# Nanobody variants against a gag-domain protein from Solanum

The target was a retrotransposon gag domain-containing protein from *Solanum*; gag proteins form the particle shell of retrotransposons. The site posed a mixed chemical problem. Greasy target residues (Met18, Pro21, Ile42, Ala45, Met46) lay among acidic ones (Asp14, Glu38, Asp44) and basic ones (Arg11, Lys41). A binder therefore had to cover hydrophobic surface while placing polar and charged groups where they met suitable partners. The binder was a nanobody of 119 residues, and each variant below was built on the incumbent, the best design so far. Every structure and every binding outcome here was computed; nothing was measured in a laboratory.

Residues are numbered sequentially along each chain, not by an antibody scheme.

Target sequence: MNTNVNSRASRLRDFTRMNPPVFLGSKVGEDPQEFVEEVYKIVDAMGVTSVEKAELAAYQLKGVAQAWYTQWKRNRPVEAGPINWEVFKKAFLDRFFPREKREAKMKEFINP

Starting nanobody, the first incumbent: QVQLVESGGGLVQAGGSLRLSCAASGSTSGILVQGWYRQAPGKQRELVATIFRGGSTNYADSVKGRFTISRDNAKNTVYLQMNSLKPEDTAVYYCRHLIKRGRSYYDYWGQGTQVTVSS

Backbone model:
């Protein structure tokens, strides 16, 4: 019997059973944007809250990425609000998909 | 390729019941999550209920206790039993399947079925 239908542990179990992507932050050829997009498909389909989406995505950060997340979270101001999906996504992409690369890609779209 | 077809919608008086069905055809292996969403005119599409491969369920607060998601794997069909219907439940209802193929995740959506609840 699964007594944890609405519990965080039950949702983590459901999520990990779907074999979601892992992000290391140190592997050559990792695509941070792809990680965010694929994880979002999963957590959005699960119907969990925005805060839960961020928590589940963070669980998939390992190695360098995990170390970064742990320190980033610790350094947040005490009065900062919960880490929702938008906060997580922005922080993650700022660290692993620098603005310089995003701006270069935008220029290709605008001025091909 | 997967095709999803919703049925069972219609006009019903407040307090009534309807049962929606979502029949899946094509290659249905790899289904991880199945769900029902709804969209009223001029509003964003919202979650109604989900069921996971392992059997866990999740419901929007507005439908808890009134709606039940279930499935029949032998028929490749997902159901939404809607009881104690209210005018606020009026919307087009869509089913969604999340399927993993290799390392990629794919969303499939049906075309929708109209549910209209009159006062």

In the starting model, CDR3 supplied much of the interface through Arg96, Leu98, Lys100 and Tyr105. CDR1 added Leu32 and Val33, and CDR2 added Phe52, Ser56, Thr57 and Asn58.

## 1. Leu98Ala, Lys100Arg and Tyr105Leu

This variant carried three CDR3 mutations and underperformed the incumbent in silico by a large margin, so it was dropped. Leu98 had covered the target's Ile42 and Ala45; Ala98 held no steady contact. Arg100 kept the bond to the Asn19 backbone and added one to the Met18 backbone, plus a salt bridge with Glu38. Leu105 retained its backbone hydrogen bonds to Glu38 and Lys41 but lost the tyrosine side chain's bonds to the backbone of Met18 and Asn19. The binder also shifted, and Arg96 lost its salt bridge with Asp44. Less hydrophobic cover from the shorter side chains probably contributed, though the three effects cannot be separated.

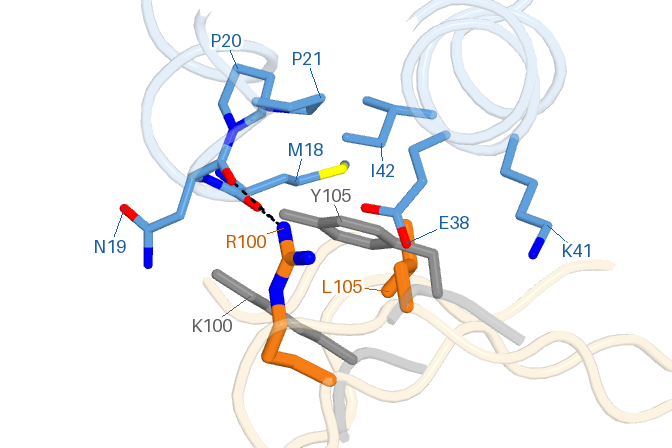
Close-up of Tyr105Leu and Lys100Arg, with old side chains gray, new ones orange and target residues, including Met18, Asn19, Glu38 and Ile42, blue. Throughout, dashed lines are the polar contacts of just the one model drawn; the text counts only contacts that most of the models share.

## 2. Leu98Asp

The single mutation Leu98Asp, in CDR3, was predicted to be severely harmful, and the incumbent stayed. Leucine had rested against Ile42 and Ala45 of the target. With aspartate the model gave no reliable placement, so its new contacts could not be read. A likely reason is that a charged side chain is a poor substitute for a greasy one beside these hydrophobic residues.

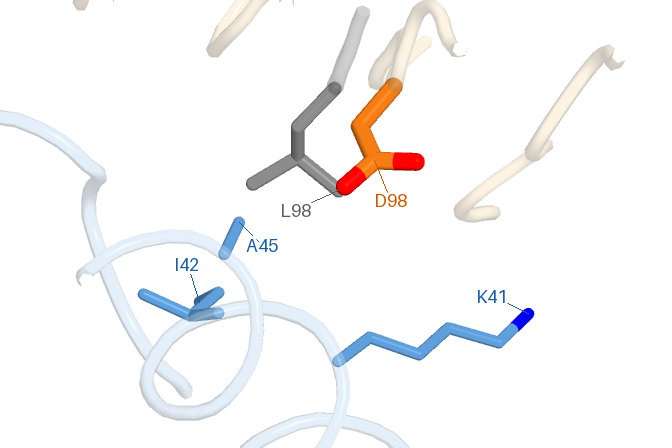
Close-up of Leu98Asp near the target's Lys41, Ile42 and Ala45.

## 3. Thr50Ile, Ser56Asp and Arg96Asn

Two CDR2 mutations were joined here by one in CDR3, Arg96Asn. Together they were predicted to weaken binding greatly, and none was kept. In the incumbent, Thr50 made only marginal contact with Ala45 and Met46, Ser56 hydrogen-bonded to Asp14, and Arg96 formed a salt bridge with Asp44 while lying against Ala45. The variant's own pose was too uncertain to interpret. Asparagine is uncharged and cannot replace the salt bridge, while Asp56 would bring negative charge toward Asp14; either could have contributed, but the trial isolates neither.

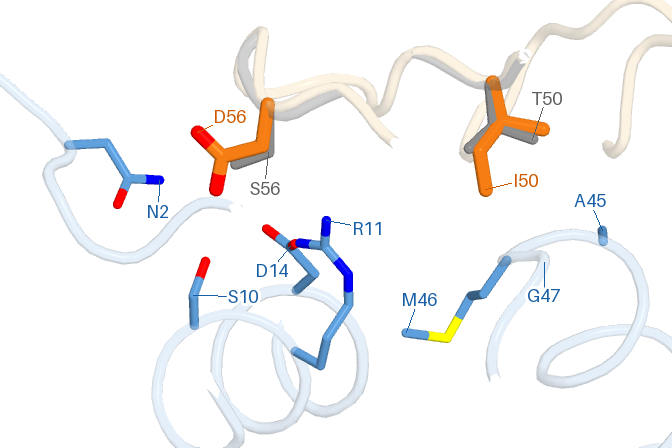
Close-up of Ser56Asp and Thr50Ile, the variant laid onto the earlier design's pose, with target residues including Asp14, Ala45 and Met46.

## 4. Thr57Glu, Arg96Thr and Ser104Thr

This variant combined Thr57Glu in CDR2 with Arg96Thr and Ser104Thr in CDR3. The result was a large predicted loss, and the incumbent was unchanged. Before mutation, the backbone of Thr57 hydrogen-bonded to the target's Arg11, Arg96 paired with Asp44, and Ser104 only grazed Glu38. No trustworthy arrangement emerged afterward. Threonine has no charge with which to keep the Asp44 salt bridge, a plausible part of the loss, but the other mutations may have mattered too.

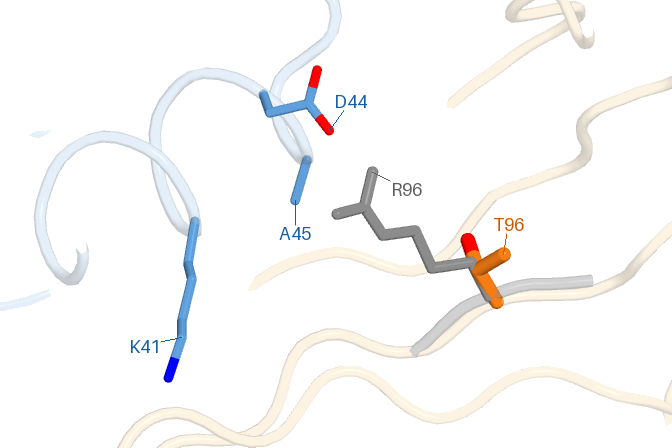
Close-up of Arg96Thr, the variant laid onto the earlier design's pose, near the target's Lys41, Asp44 and Ala45.

## 5. Ser56Phe

Ser56Phe, a lone CDR2 mutation, underperformed by a wide margin in silico and was not carried forward. Serine had hydrogen-bonded to the target's Asp14; phenylalanine merely lay against that residue. Elsewhere, Phe52 lost contact with Arg11, and Tyr105 lost its bonds to the Met18 backbone and to Glu38. The phenylalanine side chain cannot form the original hydrogen bond, and its bulk may have disturbed the neighboring contacts.

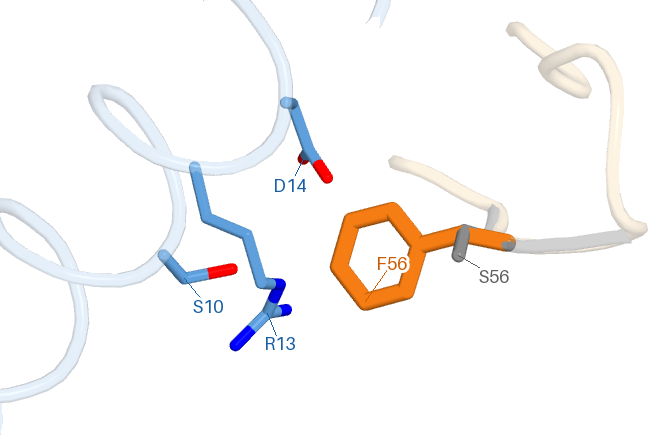
Close-up of Ser56Phe, the old binder laid onto the new pose, near the target's Ser10, Arg13 and Asp14.

## 6. Leu98Met

At CDR3 position 98, methionine replaced leucine. A large predicted loss followed, leaving the incumbent in place. Leucine's contacts with Ile42 and Ala45 were known, but methionine's could not be assigned with confidence. Since both side chains are hydrophobic, polarity does not explain the result. The position may be sensitive to side-chain shape, though the contacts cannot confirm it.

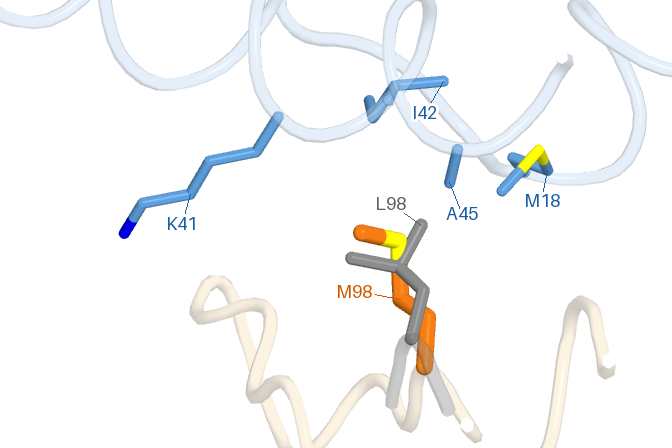
Close-up of Leu98Met near the target's Met18, Lys41, Ile42 and Ala45.

## 7. Leu98Arg

Leu98Arg put a long, positively charged side chain at the same CDR3 position. It was predicted to be strongly harmful, and leucine was retained. Again, the contacts with Ile42 and Ala45 had no dependable replacement in the model. The probable difficulty was placing a charge where the incumbent had a compact greasy group, with the target's positively charged Lys41 also nearby.

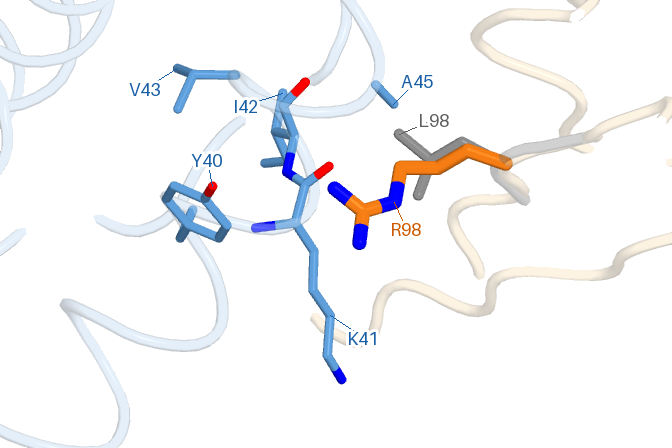
Close-up of Leu98Arg, the variant laid onto the earlier design's pose, with target residues including Lys41, Ile42 and Ala45.

## 8. Arg103His

Arg103His, in CDR3, was predicted to be harmless: the variant ranked level with the incumbent, which was kept. Both arginine and histidine came only marginally near the target's Glu38. Tyr105 lost its contact with Pro21, without a discernible penalty. The small role of residue 103 in this model probably explains the tolerance.

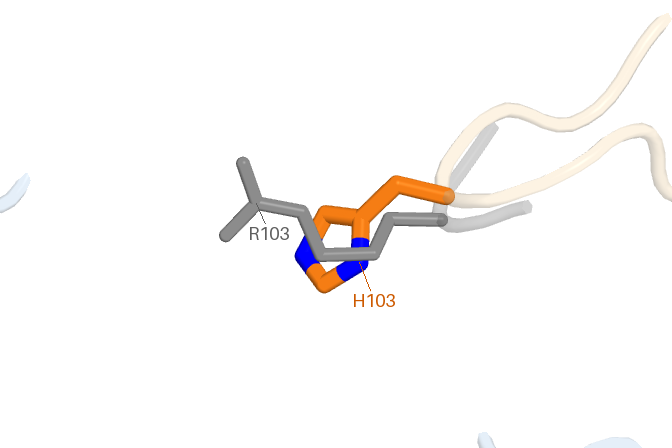
Close-up of Arg103His, with no target residue close enough to be drawn.

## 9. Leu32Glu

In CDR1, glutamate replaced Leu32, with no meaningful predicted change; the incumbent remained. Both side chains lay against the target's Met18. Lys100 gained a hydrogen bond to the Met18 backbone, while Tyr105 lost contact with Pro21. Glutamate's carbon chain can still cover a neighbor despite the charge at its end, which may be why the swap was tolerated.

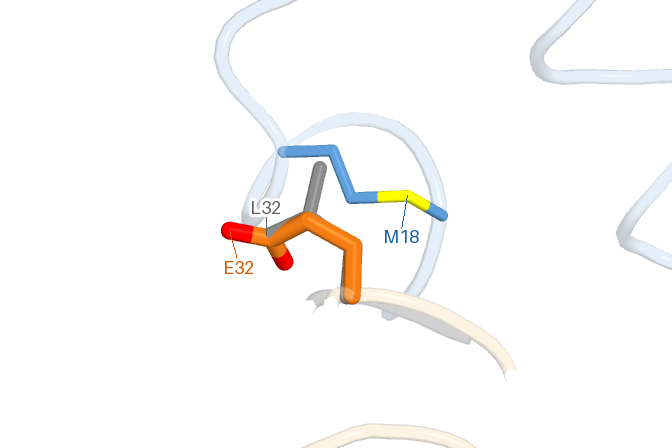
Close-up of Leu32Glu beside the target's Met18.

## 10. Val33Leu

The CDR1 mutation Val33Leu brought a plain predicted loss, so valine stayed. Leucine preserved contact with the target's Met18 and Ala45 and even reached Met46. Phe52, however, lost its contact with Arg11. The local contacts alone do not explain the outcome, since residue 33 itself touched more of the target than before.

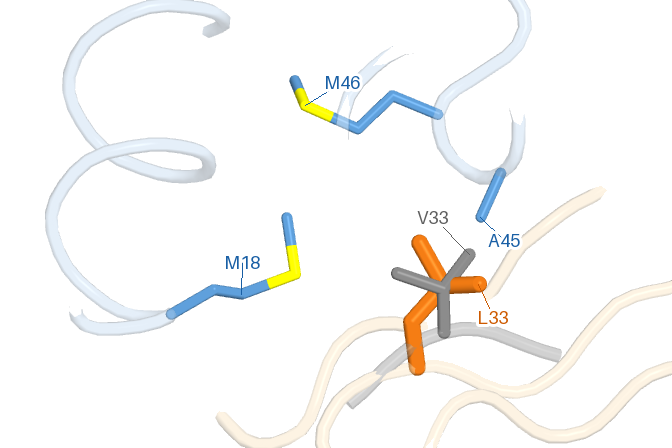
Close-up of Val33Leu with the target's Met18, Ala45 and Met46.

## 11. Leu32Trp

Leu32Trp introduced a large aromatic side chain in CDR1. In silico it neither outperformed nor underperformed the incumbent to any useful degree, and it was not adopted. Tryptophan kept hold of Met18 and also covered Arg17. Asn58 gained a hydrogen bond to Arg11, but Phe52 lost contact with that residue, and Tyr105 gave up its bond to the Asn19 backbone and its contact with Pro21. These gains and losses may have offset each other.

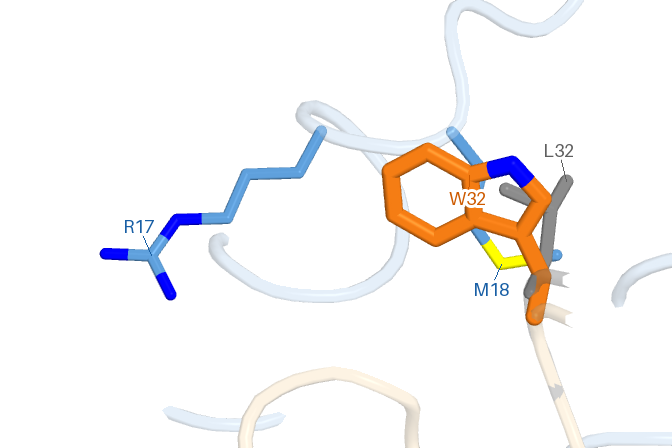
Close-up of Leu32Trp with the target's Arg17 and Met18.

## 12. Tyr105Trp

Tryptophan replaced Tyr105 in CDR3, and the variant was predicted to bind far more weakly. The incumbent was retained. Tyrosine's side chain had bonded to the backbone of Met18 and Asn19 and covered Pro21 and Ile42, while its backbone bonded to Glu38 and Lys41. Tryptophan instead hydrogen-bonded to Glu38 and lay against Glu38, Lys41 and Ile42. Leu47, Phe52 and Leu98 each lost a contact. The larger side chain may have forced this rearrangement.

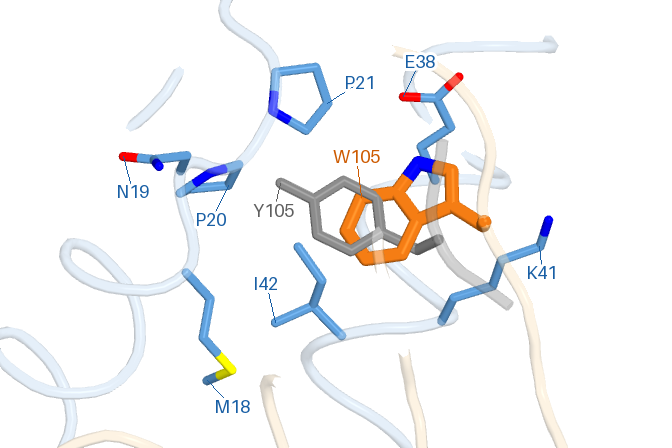
Close-up of Tyr105Trp, with target residues including Met18, Asn19, Glu38, Lys41 and Ile42.

## 13. Phe52Tyr

The CDR2 mutation Phe52Tyr outperformed the incumbent in silico, a plain gain, and became the new incumbent. Tyrosine preserved phenylalanine's contacts with the target's Arg11, Asp14, Met18 and Met46. It also formed a hydrogen bond to the Met46 backbone, and Val33 gained contact with Met46. The added hydroxyl probably helped by supplying a polar interaction without sacrificing the aromatic ring.

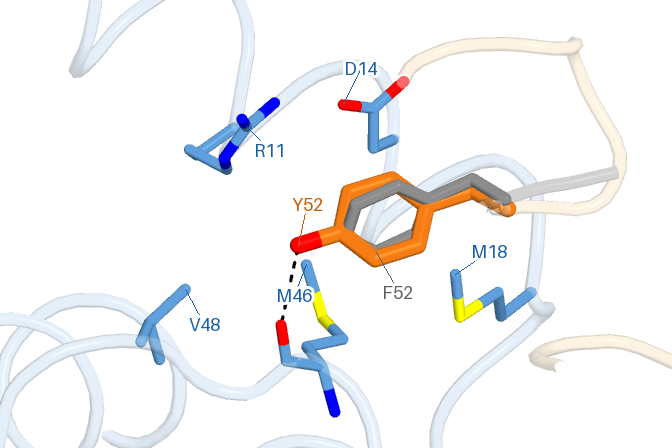
Close-up of Phe52Tyr, with target residues including Arg11, Asp14, Met18 and Met46.

## 14. Ser104Arg

Built on Tyr52, this variant changed CDR3 Ser104 to arginine. It was predicted to strengthen binding plainly, and Arg104 was carried forward. Serine had scarcely met the target's Glu38, whereas arginine formed a salt bridge with it. The cost was modest: Lys100 lost its bond to the Asn19 backbone, and Arg104 sat near the like-charged Lys41. Attraction between opposite charges at Glu38 likely outweighed both.

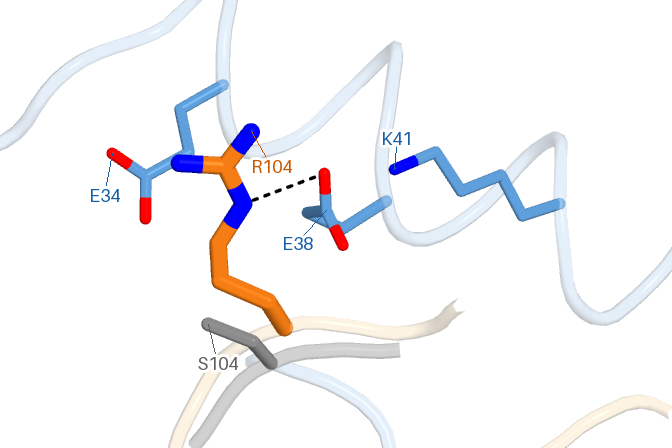
Close-up of Ser104Arg with the target's Glu34, Glu38 and Lys41.

## 15. Leu32Met, Arg53Asp and Leu98Glu

Mutations in all three CDRs were combined: Leu32Met, Arg53Asp and Leu98Glu. The variant was predicted to be greatly inferior, so the incumbent with Tyr52 and Arg104 stood. There, Leu32 covered Met18, Arg53 made slight contact with Arg17, and Leu98 rested against Lys41, Ile42 and Ala45. The new contacts could not be resolved. Loss of the greasy side chain at 98 is a reasonable suspect, but the combination does not prove it.

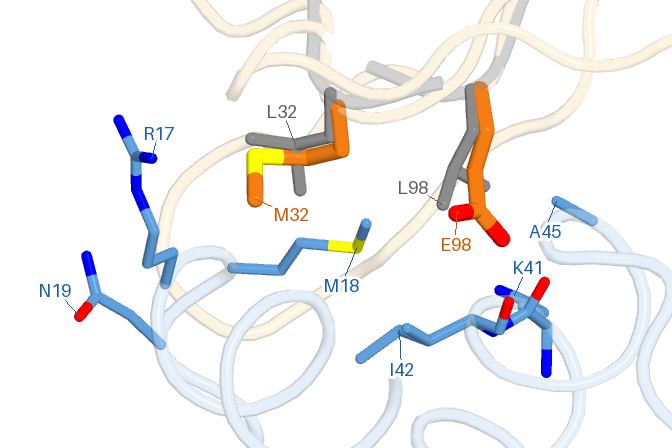
Close-up of Leu98Glu and Leu32Met, the variant laid onto the earlier design's pose, with target residues including Met18, Lys41, Ile42 and Ala45.

## 16. Thr57Asn

Thr57Asn, in CDR2, was predicted to be neutral and was not adopted. The backbone hydrogen bond from residue 57 to the target's Arg11 disappeared, leaving only a marginal contact. That its absence made no clear difference suggests that this bond contributed little to the predicted binding.

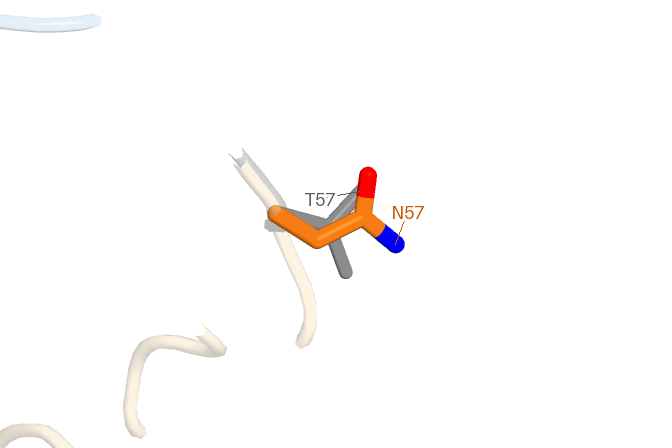
Close-up of Thr57Asn, with no target residue close enough to be drawn.

## 17. Tyr59Phe, Leu98Gly and Tyr105Leu

This variant paired CDR2 Tyr59Phe with two CDR3 mutations, Leu98Gly and Tyr105Leu. It showed a large predicted loss, and the incumbent was kept. Tyr59 had made no steady target contact, but Leu98 covered Lys41, Ile42 and Ala45, and Tyr105 joined side-chain and backbone contacts across the same region. No reliable replacement contacts were seen. Glycine has no side chain with which to cover the surface, a probable contributor alongside the change at 105.

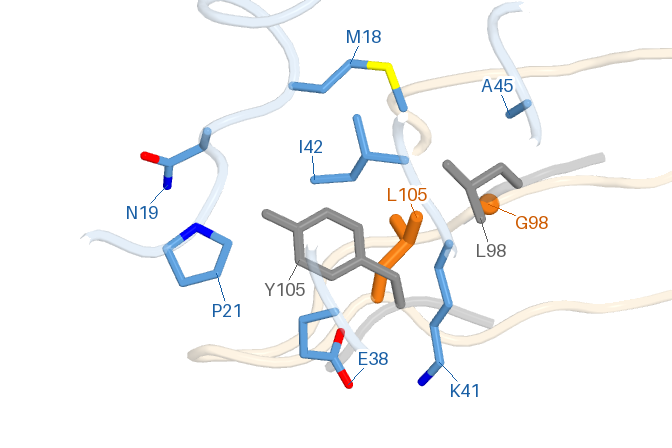
Close-up of Tyr105Leu and Leu98Gly, with target residues including Met18, Glu38, Lys41, Ile42 and Ala45.

## 18. Val33Ile

In CDR1, isoleucine took the place of Val33. The mutation was predicted to be harmless, but without a gain it was not carried forward. Both side chains met the target's Met18, Ala45 and Met46. Isoleucine is the same size as the leucine tried earlier but branches close to the backbone, as valine does, so shape may matter more than size here.

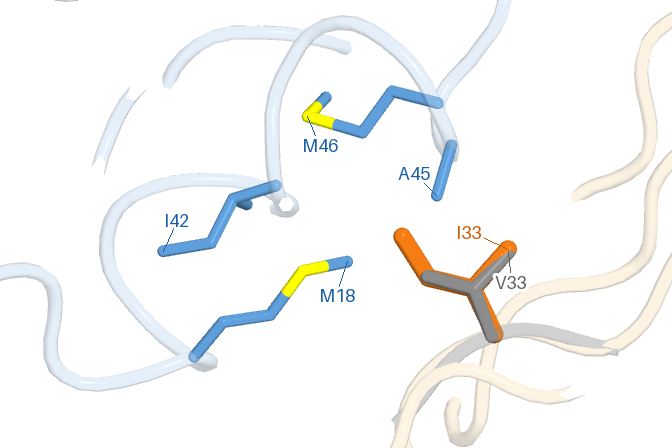
Close-up of Val33Ile with the target's Met18, Ile42, Ala45 and Met46.

## 19. Gln34Met, Tyr105Phe and Asp107Asn

One CDR1 mutation, Gln34Met, accompanied Tyr105Phe and Asp107Asn in CDR3. Together they gave a plain predicted gain, and all three were adopted. Residue 34 had no steady target contact before or after. Phe105 lost tyrosine's bonds to the Met18 and Asn19 backbone but kept its own backbone bonds to Glu38 and Lys41 and its cover over Lys41 and Ile42. Asn107 gained a hydrogen bond to the Lys41 backbone, while Arg96 and Lys100 gained bonds to the backbone of Asp44 and Asn19. Some contacts from Val33, Tyr52 and Asn58 were lost. The new polar contacts may have compensated, but no single mutation can be credited.

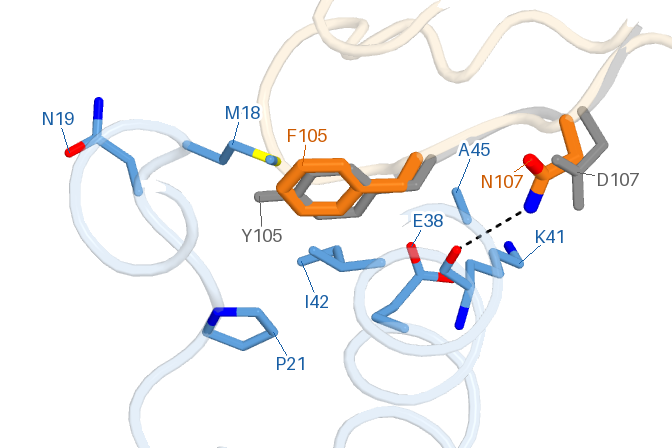
Close-up of Tyr105Phe and Asp107Asn, with target residues including Met18, Asn19, Glu38, Lys41 and Ile42.

## The final design

The last incumbent was the best design overall, with a large predicted gain over the start. It carried Gln34Met, Phe52Tyr, Ser104Arg, Tyr105Phe and Asp107Asn.

Final nanobody sequence: QVQLVESGGGLVQAGGSLRLSCAASGSTSGILVMGWYRQAPGKQRELVATIYRGGSTNYADSVKGRFTISRDNAKNTVYLQMNSLKPEDTAVYYCRHLIKRGRRFYNYWGQGTQVTVSS

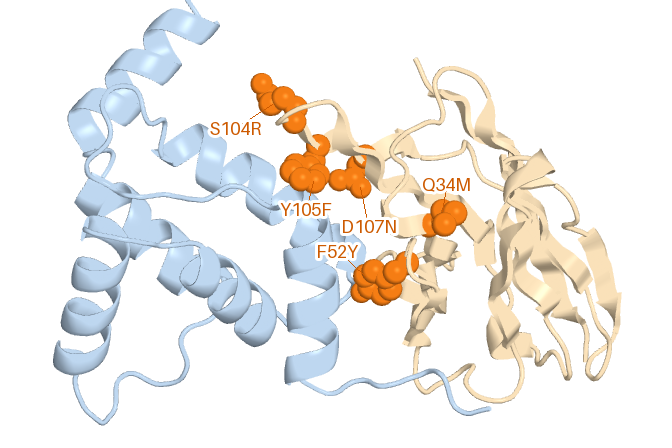
The whole final complex, with the target pale blue, the binder pale orange and side chains that differ from the start shown as orange spheres.

## What this target wants from a binder

The predictions favored a compact hydrophobic anchor at binder position 98, against the target's Lys41, Ile42 and Ala45. Leucine was the only residue there that held up: aspartate, methionine and arginine each failed alone, and alanine, glutamate and glycine appeared only in failed combinations. Charge is best avoided at this position, and even another greasy side chain was no safe substitute.

At position 52, the predictions favored tyrosine, whose ring covered Asp14, Met18 and Met46 while its side chain bonded to the Met46 backbone. Position 104 favored arginine, opposite the acidic Glu38. At 96, arginine paired with Asp44 throughout the successful designs; its uncharged replacements failed, though only alongside other mutations. Serine at 56 suited Asp14, and bulky phenylalanine there is best avoided.

Position 105 favored a phenylalanine or tyrosine ring. Tryptophan was strongly unfavorable alone, and leucine failed in both combinations that contained it. Phenylalanine succeeded only together with Gln34Met and Asp107Asn, so its own value, like that of asparagine at 107, remains uncertain.

Position 33 accepted valine or isoleucine but not leucine. Position 32 was more permissive, as glutamate and tryptophan both matched leucine. Asparagine at 57 and histidine at 103 were likewise neutral when tested, although Arg103 formed a salt bridge with Glu34 in the final model, so histidine might be less harmless there. Overall, the predictions favored preserving the greasy anchor at 98 and adding polar or charged groups only where the target offered a matching partner.